# Nanobody mutations against a bacterial SRPBCC family protein

Target, a bacterial SRPBCC family protein: MAYIRESTHIDVTPAAAWDALRDWGALHTRLAAGFVTDTALDQGDRVVTFCDGSVVRERLVSCDEDAQRLAWSIVDGPYMHHHASAQVSDDGHGATVFVWIADVLPGTLAERTAQMMRLGIEAVRRTLDTADRVVDTR

Starting nanobody (both chains are numbered sequentially): EVQLVESGGGLVQPGGSLRLSCAASGYTSSDYISGWYRQAPGKGREFVAAIDSDGDTDYADSVKGRFTISRDNSKNTVYLQMNSLRAEDTAVYYCAALEENSFLGWYWGQGTQVTVSS

Structure prediction before any mutation:
Amino acid sequence: MAYIRESTHIDVTPAAAWDALRDWGALHTRLAAGFVTDTALDQGDRVVTFCDGSVVRERLVSCDEDAQRLAWSIVDGPYMHHHASAQVSDDGHGATVFVWIADVLPGTLAERTAQMMRLGIEAVRRTLDTADRVVDTR
Amino acid sequence: EVQLVESGGGLVQPGGSLRLSCAASGYTSSDYISGWYRQAPGKGREFVAAIDSDGDTDYADSVKGRFTISRDNSKNTVYLQMNSLRAEDTAVYYCAALEENSFLGWYWGQGTQVTVSS
């Protein structure tokens, strides 16, 4: 069993970051461009294509507007268990701390999952820093 | 393209042993996480054992102390030694591999049947 936590600072408001994070079907354009190349909705799940061509099905677990927290699971692939969440909050200066947590089984997938999450969170930072600095609709 | 071929399944009495083999071909890199999964009729696929490129292993609680995963990199082959077999170990056993420098793509074998029956 493995717990993974990655975080980054994003130079946009938490509200702007949340609006992108919560947009379930727009992962490849609004949240993690380049890391994810396609997102297709299928009966409430999202079928996610990564930049290496690999494909997984992700199932929404919760979308908590008050906590600004999204939770999901990968439901096909090598995991026996995968649960992930991303949450945004104020960094104390009006910008965002973005925290991505995953709990996975078997534990032998943990290091690889963490490496992929580090690539993904950097793509999130780049996508949001570039897109949302000029669009502030508070 | 990566292909995985399992062998070594069969019929065995409770308390007996089997050794499964998974021969791999078409690797583009030598660094793989390899694993064994099993599926009994009418049930979901369950994790059995995994070994990463550093040789670190992980086991399902139900098989700890009875099953051992190992790898022979010179033959691109992963093994599952199954000892003290029980009726509940009856399943189709699948080999799986994930290249460590790829995102989430897994390769699956076709499966080999293990039946534990007196």

All structures and binding effects here are computed predictions, and none has been measured.

## Ile33Trp

Q: Binder Ile33, in CDR1, rests against Leu109 and Arg112 on a target helix. What happens when it becomes tryptophan?

A: The mutant ranks better and becomes the working design. Trp33 gives up Arg112 but keeps Leu109, reaches Pro78 and Thr108, and hydrogen-bonds to Thr108. Its broad ring probably helps by bridging the target's loop and helix.

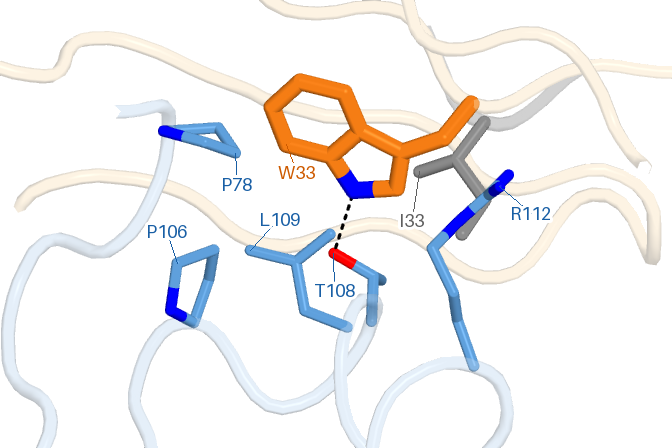
Ile33Trp, with the old side chain gray, the new one orange and target residues, including Pro78, Thr108 and Leu109, blue. The close-ups each come from a single predicted structure, whose polar contacts are dashed; the text counts only contacts that most of the models share.

## Gly105Ile

Q: Gly105, in the binder's CDR3, only grazes target Ser54. How does isoleucine fare here?

A: It brings a large predicted gain and joins the working design. Ile105 lies against target Gly53 and Ser54, with a backbone hydrogen bond to Ser54. Binder Leu104 also reaches Pro78, although backbone bonds from Leu98 and Glu99 to target Arg112 disappear. A β-branched residue may steady CDR3 along the target strand better than flexible glycine.

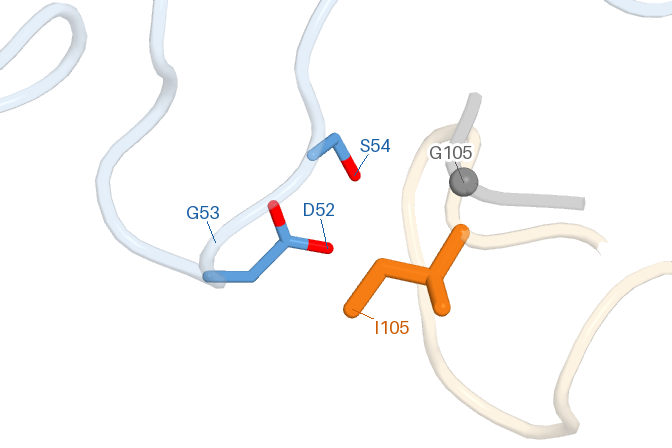
Gly105Ile beside target Asp52, Gly53 and Ser54.

## Leu98Ala

Q: Binder Leu98, in CDR3, contacts target Pro78 and Arg112. What does trimming it to alanine do?

A: The mutant ranks far worse, so Leu98 stays. Ala98 merely brushes Arg112, and other CDR3 residues lose contact with target Phe50, Gly77 and Pro78. Leucine's bulk likely both fills space at the interface and supports the loop.

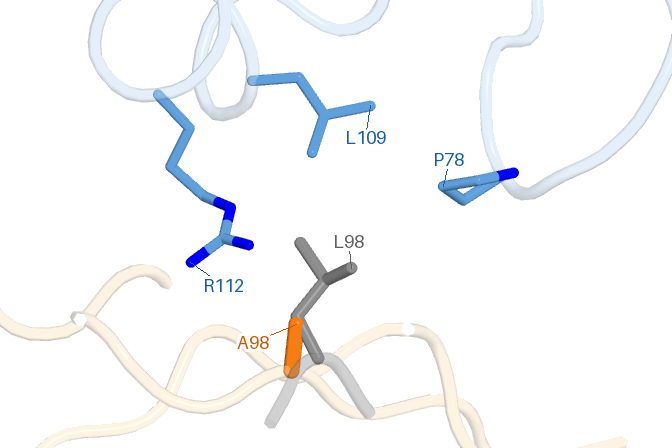
Leu98Ala with target Pro78, Leu109 and Arg112.

## Asp58Tyr

Q: In CDR2, binder Asp58 touches target Pro106, Gly107 and Thr108, hydrogen-bonding to the latter two. How does tyrosine compare?

A: The ranking is about the same, and Asp58 is retained. Tyr58 touches only Thr108 and makes none of those bonds. Aspartate suits the exposed backbone at the start of a helix, but its bonds appear dispensable, or are offset by new contacts such as binder Tyr37 with target Met80.

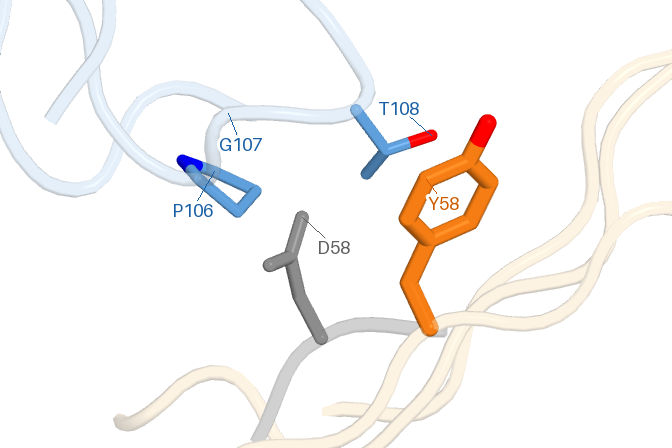
Asp58Tyr near target Pro106, Gly107 and Thr108.

## Phe103Leu

Q: Binder Phe103, in CDR3, sits among target Phe35, Phe50, Cys51, Asp52, Met116 and Leu119, with a backbone hydrogen bond to Asp52. What follows from a change to leucine?

A: There is no clear predicted gain or loss, and the working design keeps Phe103. Leu103 loses Cys51 and Leu119 but holds the other contacts and the backbone bond. This largely nonpolar pocket seems not to require an aromatic ring.

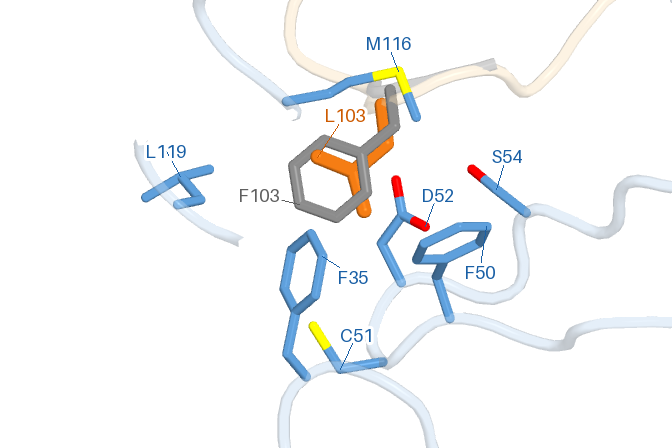
Phe103Leu among target residues including Phe35, Phe50, Met116 and Leu119.

## Asp52Ser

Q: The binder's own Asp52, in CDR2, leans on target Thr108. What if it is serine?

A: The mutant ranks about level and is not carried forward. Ser52 makes the same contact, which suggests that the negative charge contributes little.

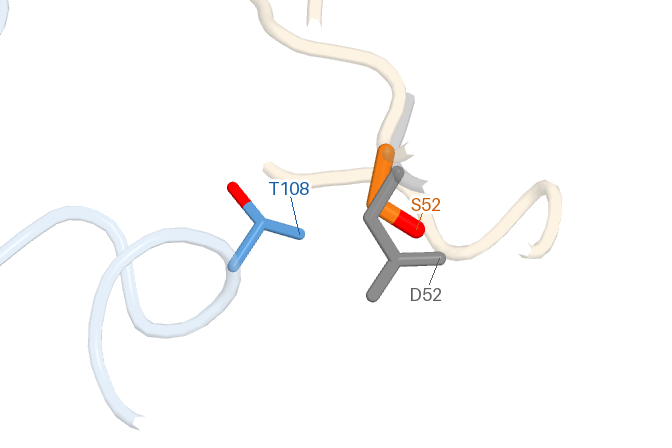
Binder Asp52Ser next to target Thr108.

## Leu104Val

Q: Binder Leu104, in CDR3, contacts target Val56, Pro78, Tyr79 and Met116, while its backbone hydrogen-bonds to Ser54. How does valine do?

A: The predicted loss is large, and Leu104 remains. Val104 touches Phe50 and Val56 but loses Pro78, Tyr79, Met116 and the Ser54 bond. Although nonpolar, valine is probably too short to span this pocket.

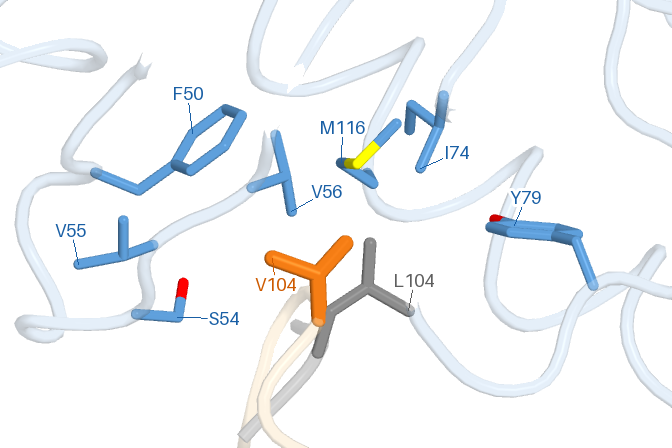
Leu104Val with target Phe50, Val56, Tyr79 and Met116.

## Asp56Gln

Q: Binder Asp56, in CDR2, makes only glancing contact with target Thr108. What is the effect of glutamine?

A: The ranking hardly moves, so the working design is unchanged. Gln56 is just as peripheral, which likely explains why the added length and lost charge matter little.

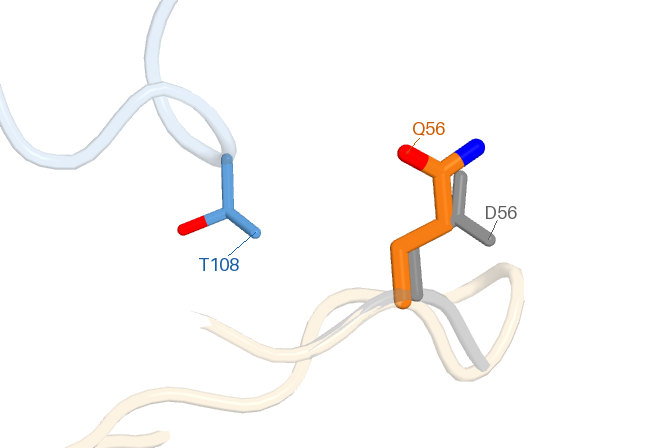
Asp56Gln near target Thr108.

## Trp33Val

Q: Binder Trp33 spans target Pro78, Thr108 and Leu109 and hydrogen-bonds to Thr108. What happens with valine in its place?

A: This mutant ranks far worse, and tryptophan stays. Val33 only skims Leu109, and binder Asp58 also loses a hydrogen bond to Thr108. Together with the isoleucine comparison, this suggests that smaller aliphatic side chains leave the space between loop and helix underfilled.

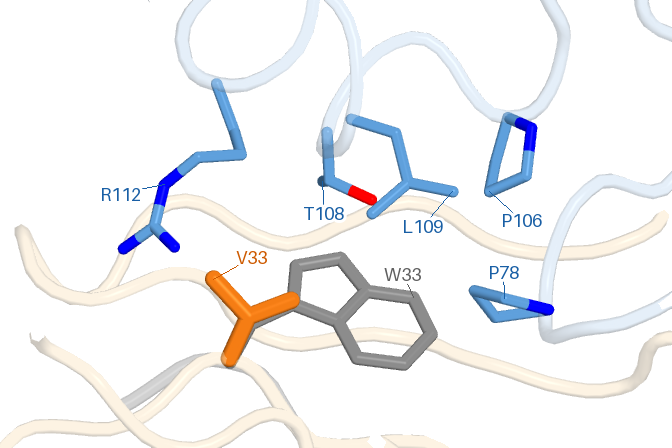
Trp33Val with target Pro78, Thr108, Leu109 and Arg112.

## Glu100Pro

Q: Glu100, in the binder's CDR3, has no lasting contact with the target. How does proline fare?

A: The result is a predicted gain, and Pro100 enters the working design. It has no persistent target contact either, so contacts do not explain the outcome. Proline may restrict the loop to a shape suited to the interface.

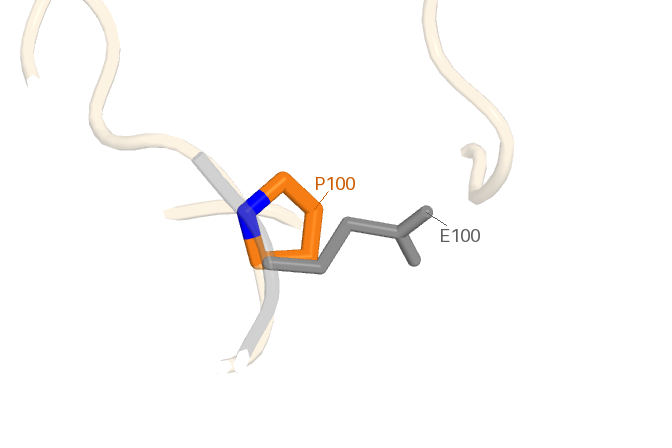
Glu100Pro, with no target residue near enough to be drawn.

## Glu99Lys

Q: Binder Glu99, in CDR3, currently hydrogen-bonds through its backbone to target Arg112. What does reversing its charge with lysine do?

A: The two designs rank about equally, and Glu99 is kept. Lys99 forms the same bond. Because that interaction uses the backbone, the side chain's charge probably has little influence.

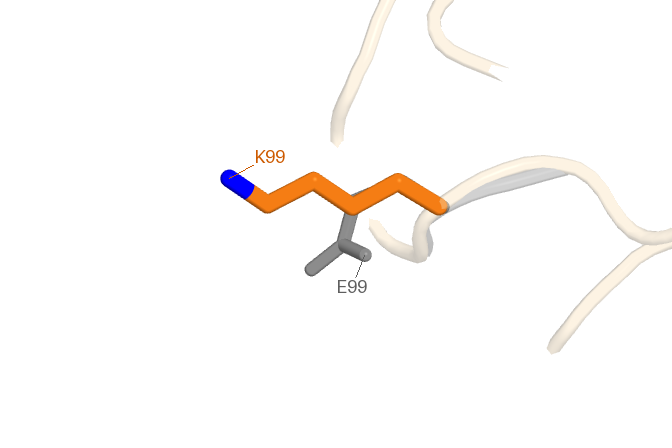
Glu99Lys, with no target residue close enough to appear.

## Leu104Thr

Q: Binder Leu104 lies against target Val56, Pro78, Tyr79 and Met116 and bonds to Ser54 through its backbone. How does threonine compare?

A: It ranks far worse and is dropped. Thr104 retains only Val56, and binder Trp33 and Tyr37 no longer rest against Pro78. Threonine shares valine's short reach and adds a hydroxyl, both likely a poor match for this nonpolar pocket.

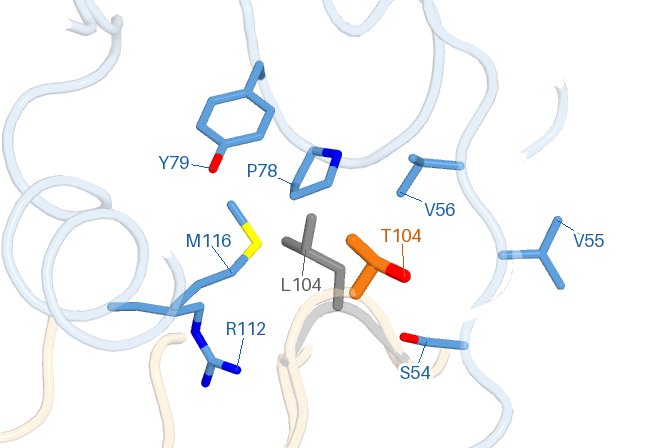
Leu104Thr with target Val56, Pro78, Tyr79 and Met116.

## Ser102Ala

Q: Binder Ser102, in CDR3, makes a backbone hydrogen bond to target Arg112. What happens when alanine removes its hydroxyl?

A: The prediction is essentially unchanged, and the working design retains serine. Ala102 preserves the backbone bond, so the hydroxyl appears unnecessary.

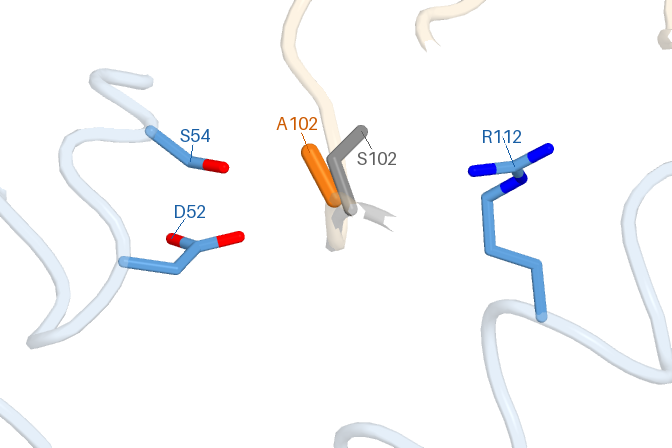
Ser102Ala near target Asp52, Ser54 and Arg112.

## Phe103Leu with Pro100 present

Q: Binder Phe103 still contacts target Phe35, Phe50, Cys51, Asp52, Met116 and Leu119. How does leucine do now that the loop contains Pro100?

A: Again the mutant ranks about the same, and Phe103 stays. Leu103 loses Cys51 and Leu119 as before, and binder Leu98 slips off target Pro78. Keeping Phe35, Phe50, Met116 and the backbone bond to Asp52 seems to be enough.

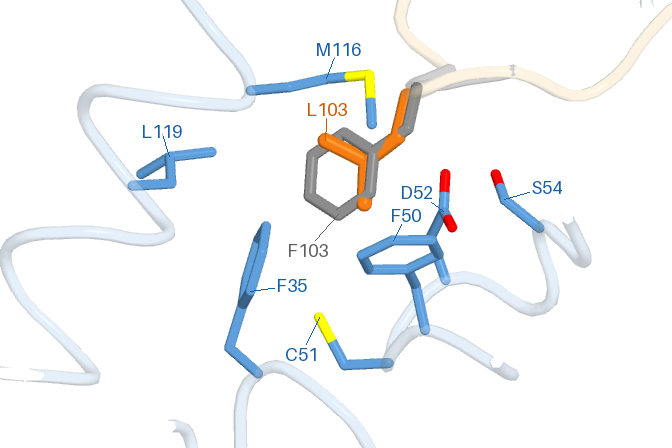
Phe103Leu with target Phe35, Phe50, Cys51, Met116 and Leu119.

## Leu104Asn

Q: Binder Leu104 meets target Val56, Pro78, Tyr79 and Met116 with its side chain, and Ser54 with its backbone. What about asparagine, which has a similar shape but is polar?

A: A large predicted loss leaves leucine in place. Asn104 keeps Val56 and the Ser54 bond and adds a hydrogen bond to the backbone of target Val55, but loses Pro78, Tyr79 and Met116. The new bond apparently cannot replace that nonpolar contact.

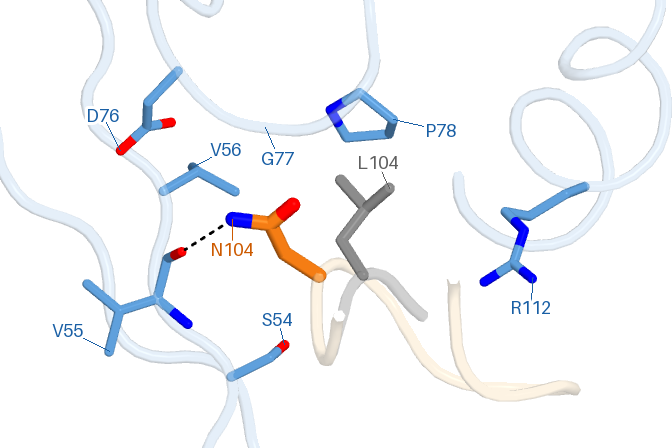
Leu104Asn with target Ser54, Val55, Val56 and Pro78.

## Leu104Phe

Q: What happens when binder Leu104, nestled among target Val56, Pro78, Tyr79 and Met116, becomes the larger phenylalanine?

A: The mutant ranks worse, though by less than the other replacements here, and Leu104 is retained. Phe104 keeps Val56, Tyr79, Met116 and the Ser54 bond and reaches Phe50 and Ile74, but loses Pro78. Every replacement tried loses that Pro78 contact, which suggests that leucine's particular shape matters as well as its nonpolar character.

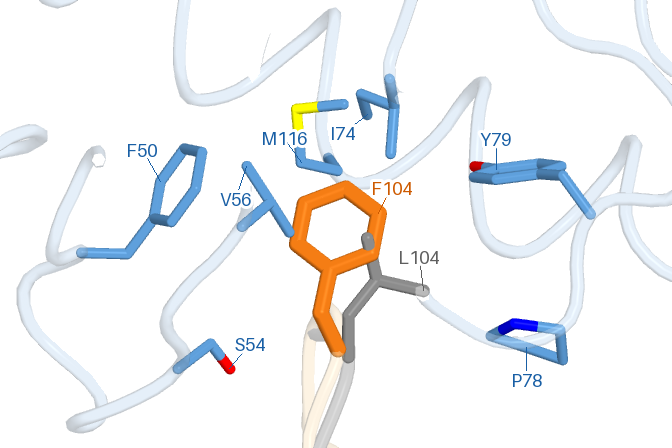
Leu104Phe among target Phe50, Val56, Ile74, Pro78, Tyr79 and Met116.

## Trp106Ile

Q: Binder Trp106, in CDR3, lies against Gly77 and Pro78 in a target loop. How does isoleucine fare?

A: It ranks better and is carried into the working design. Ile106 keeps Pro78 and gives up Gly77, so no added contact accounts for the predicted gain. A compact side chain may simply fit more easily beside this loop.

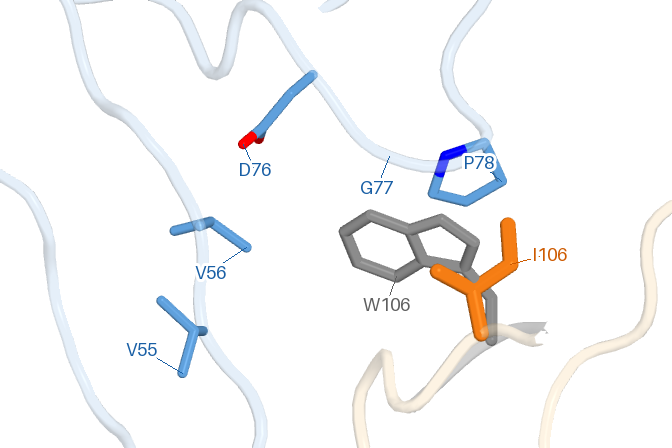
Trp106Ile near target Asp76, Gly77 and Pro78.

## The final design

The best design combines Ile33Trp, Glu100Pro, Gly105Ile and Trp106Ile. It ranks far better than the starting nanobody, and its interface is predicted with confidence.

Final sequence: EVQLVESGGGLVQPGGSLRLSCAASGYTSSDYWSGWYRQAPGKGREFVAAIDSDGDTDYADSVKGRFTISRDNSKNTVYLQMNSLRAEDTAVYYCAALEPNSFLIIYWGQGTQVTVSS

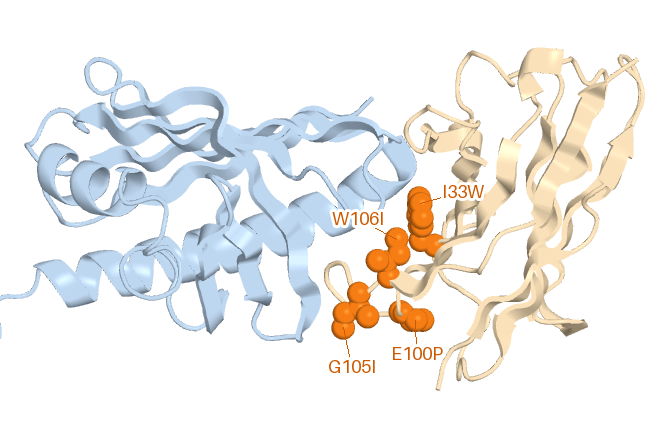
The final complex, with the target pale blue, the binder pale orange and side chains that differ from the start as orange spheres.

## What this target wants from a binder

The predictions favor well-fitted nonpolar side chains around target Pro78 and the neighboring strands and helix. Binder position 104 is especially selective: leucine ranks above shorter, polar and aromatic alternatives in the pocket formed by Val56, Pro78, Tyr79 and Met116. Position 33 favors tryptophan, which links Pro78 to Thr108 and Leu109, and position 98 favors leucine over alanine between Pro78 and Arg112. Position 103 accepts either phenylalanine or leucine against Phe35, Phe50 and Met116.

Elsewhere in CDR3, the predictions favor isoleucine at 105 along target Ser54, isoleucine at 106 beside Pro78, and proline at 100, perhaps for loop shape. Backbone hydrogen bonds to target Asp52, Ser54 and Arg112 accompany this fit. Binder positions 52, 56, 58, 99 and 102 each tolerate the replacement tried. Framework Tyr37 and Phe47 also contact the target, but their importance is untested.

The changes to avoid, by these predictions, are shrinking the side chains at 33, 98 or 104, and putting a polar group or a bulky ring at 104.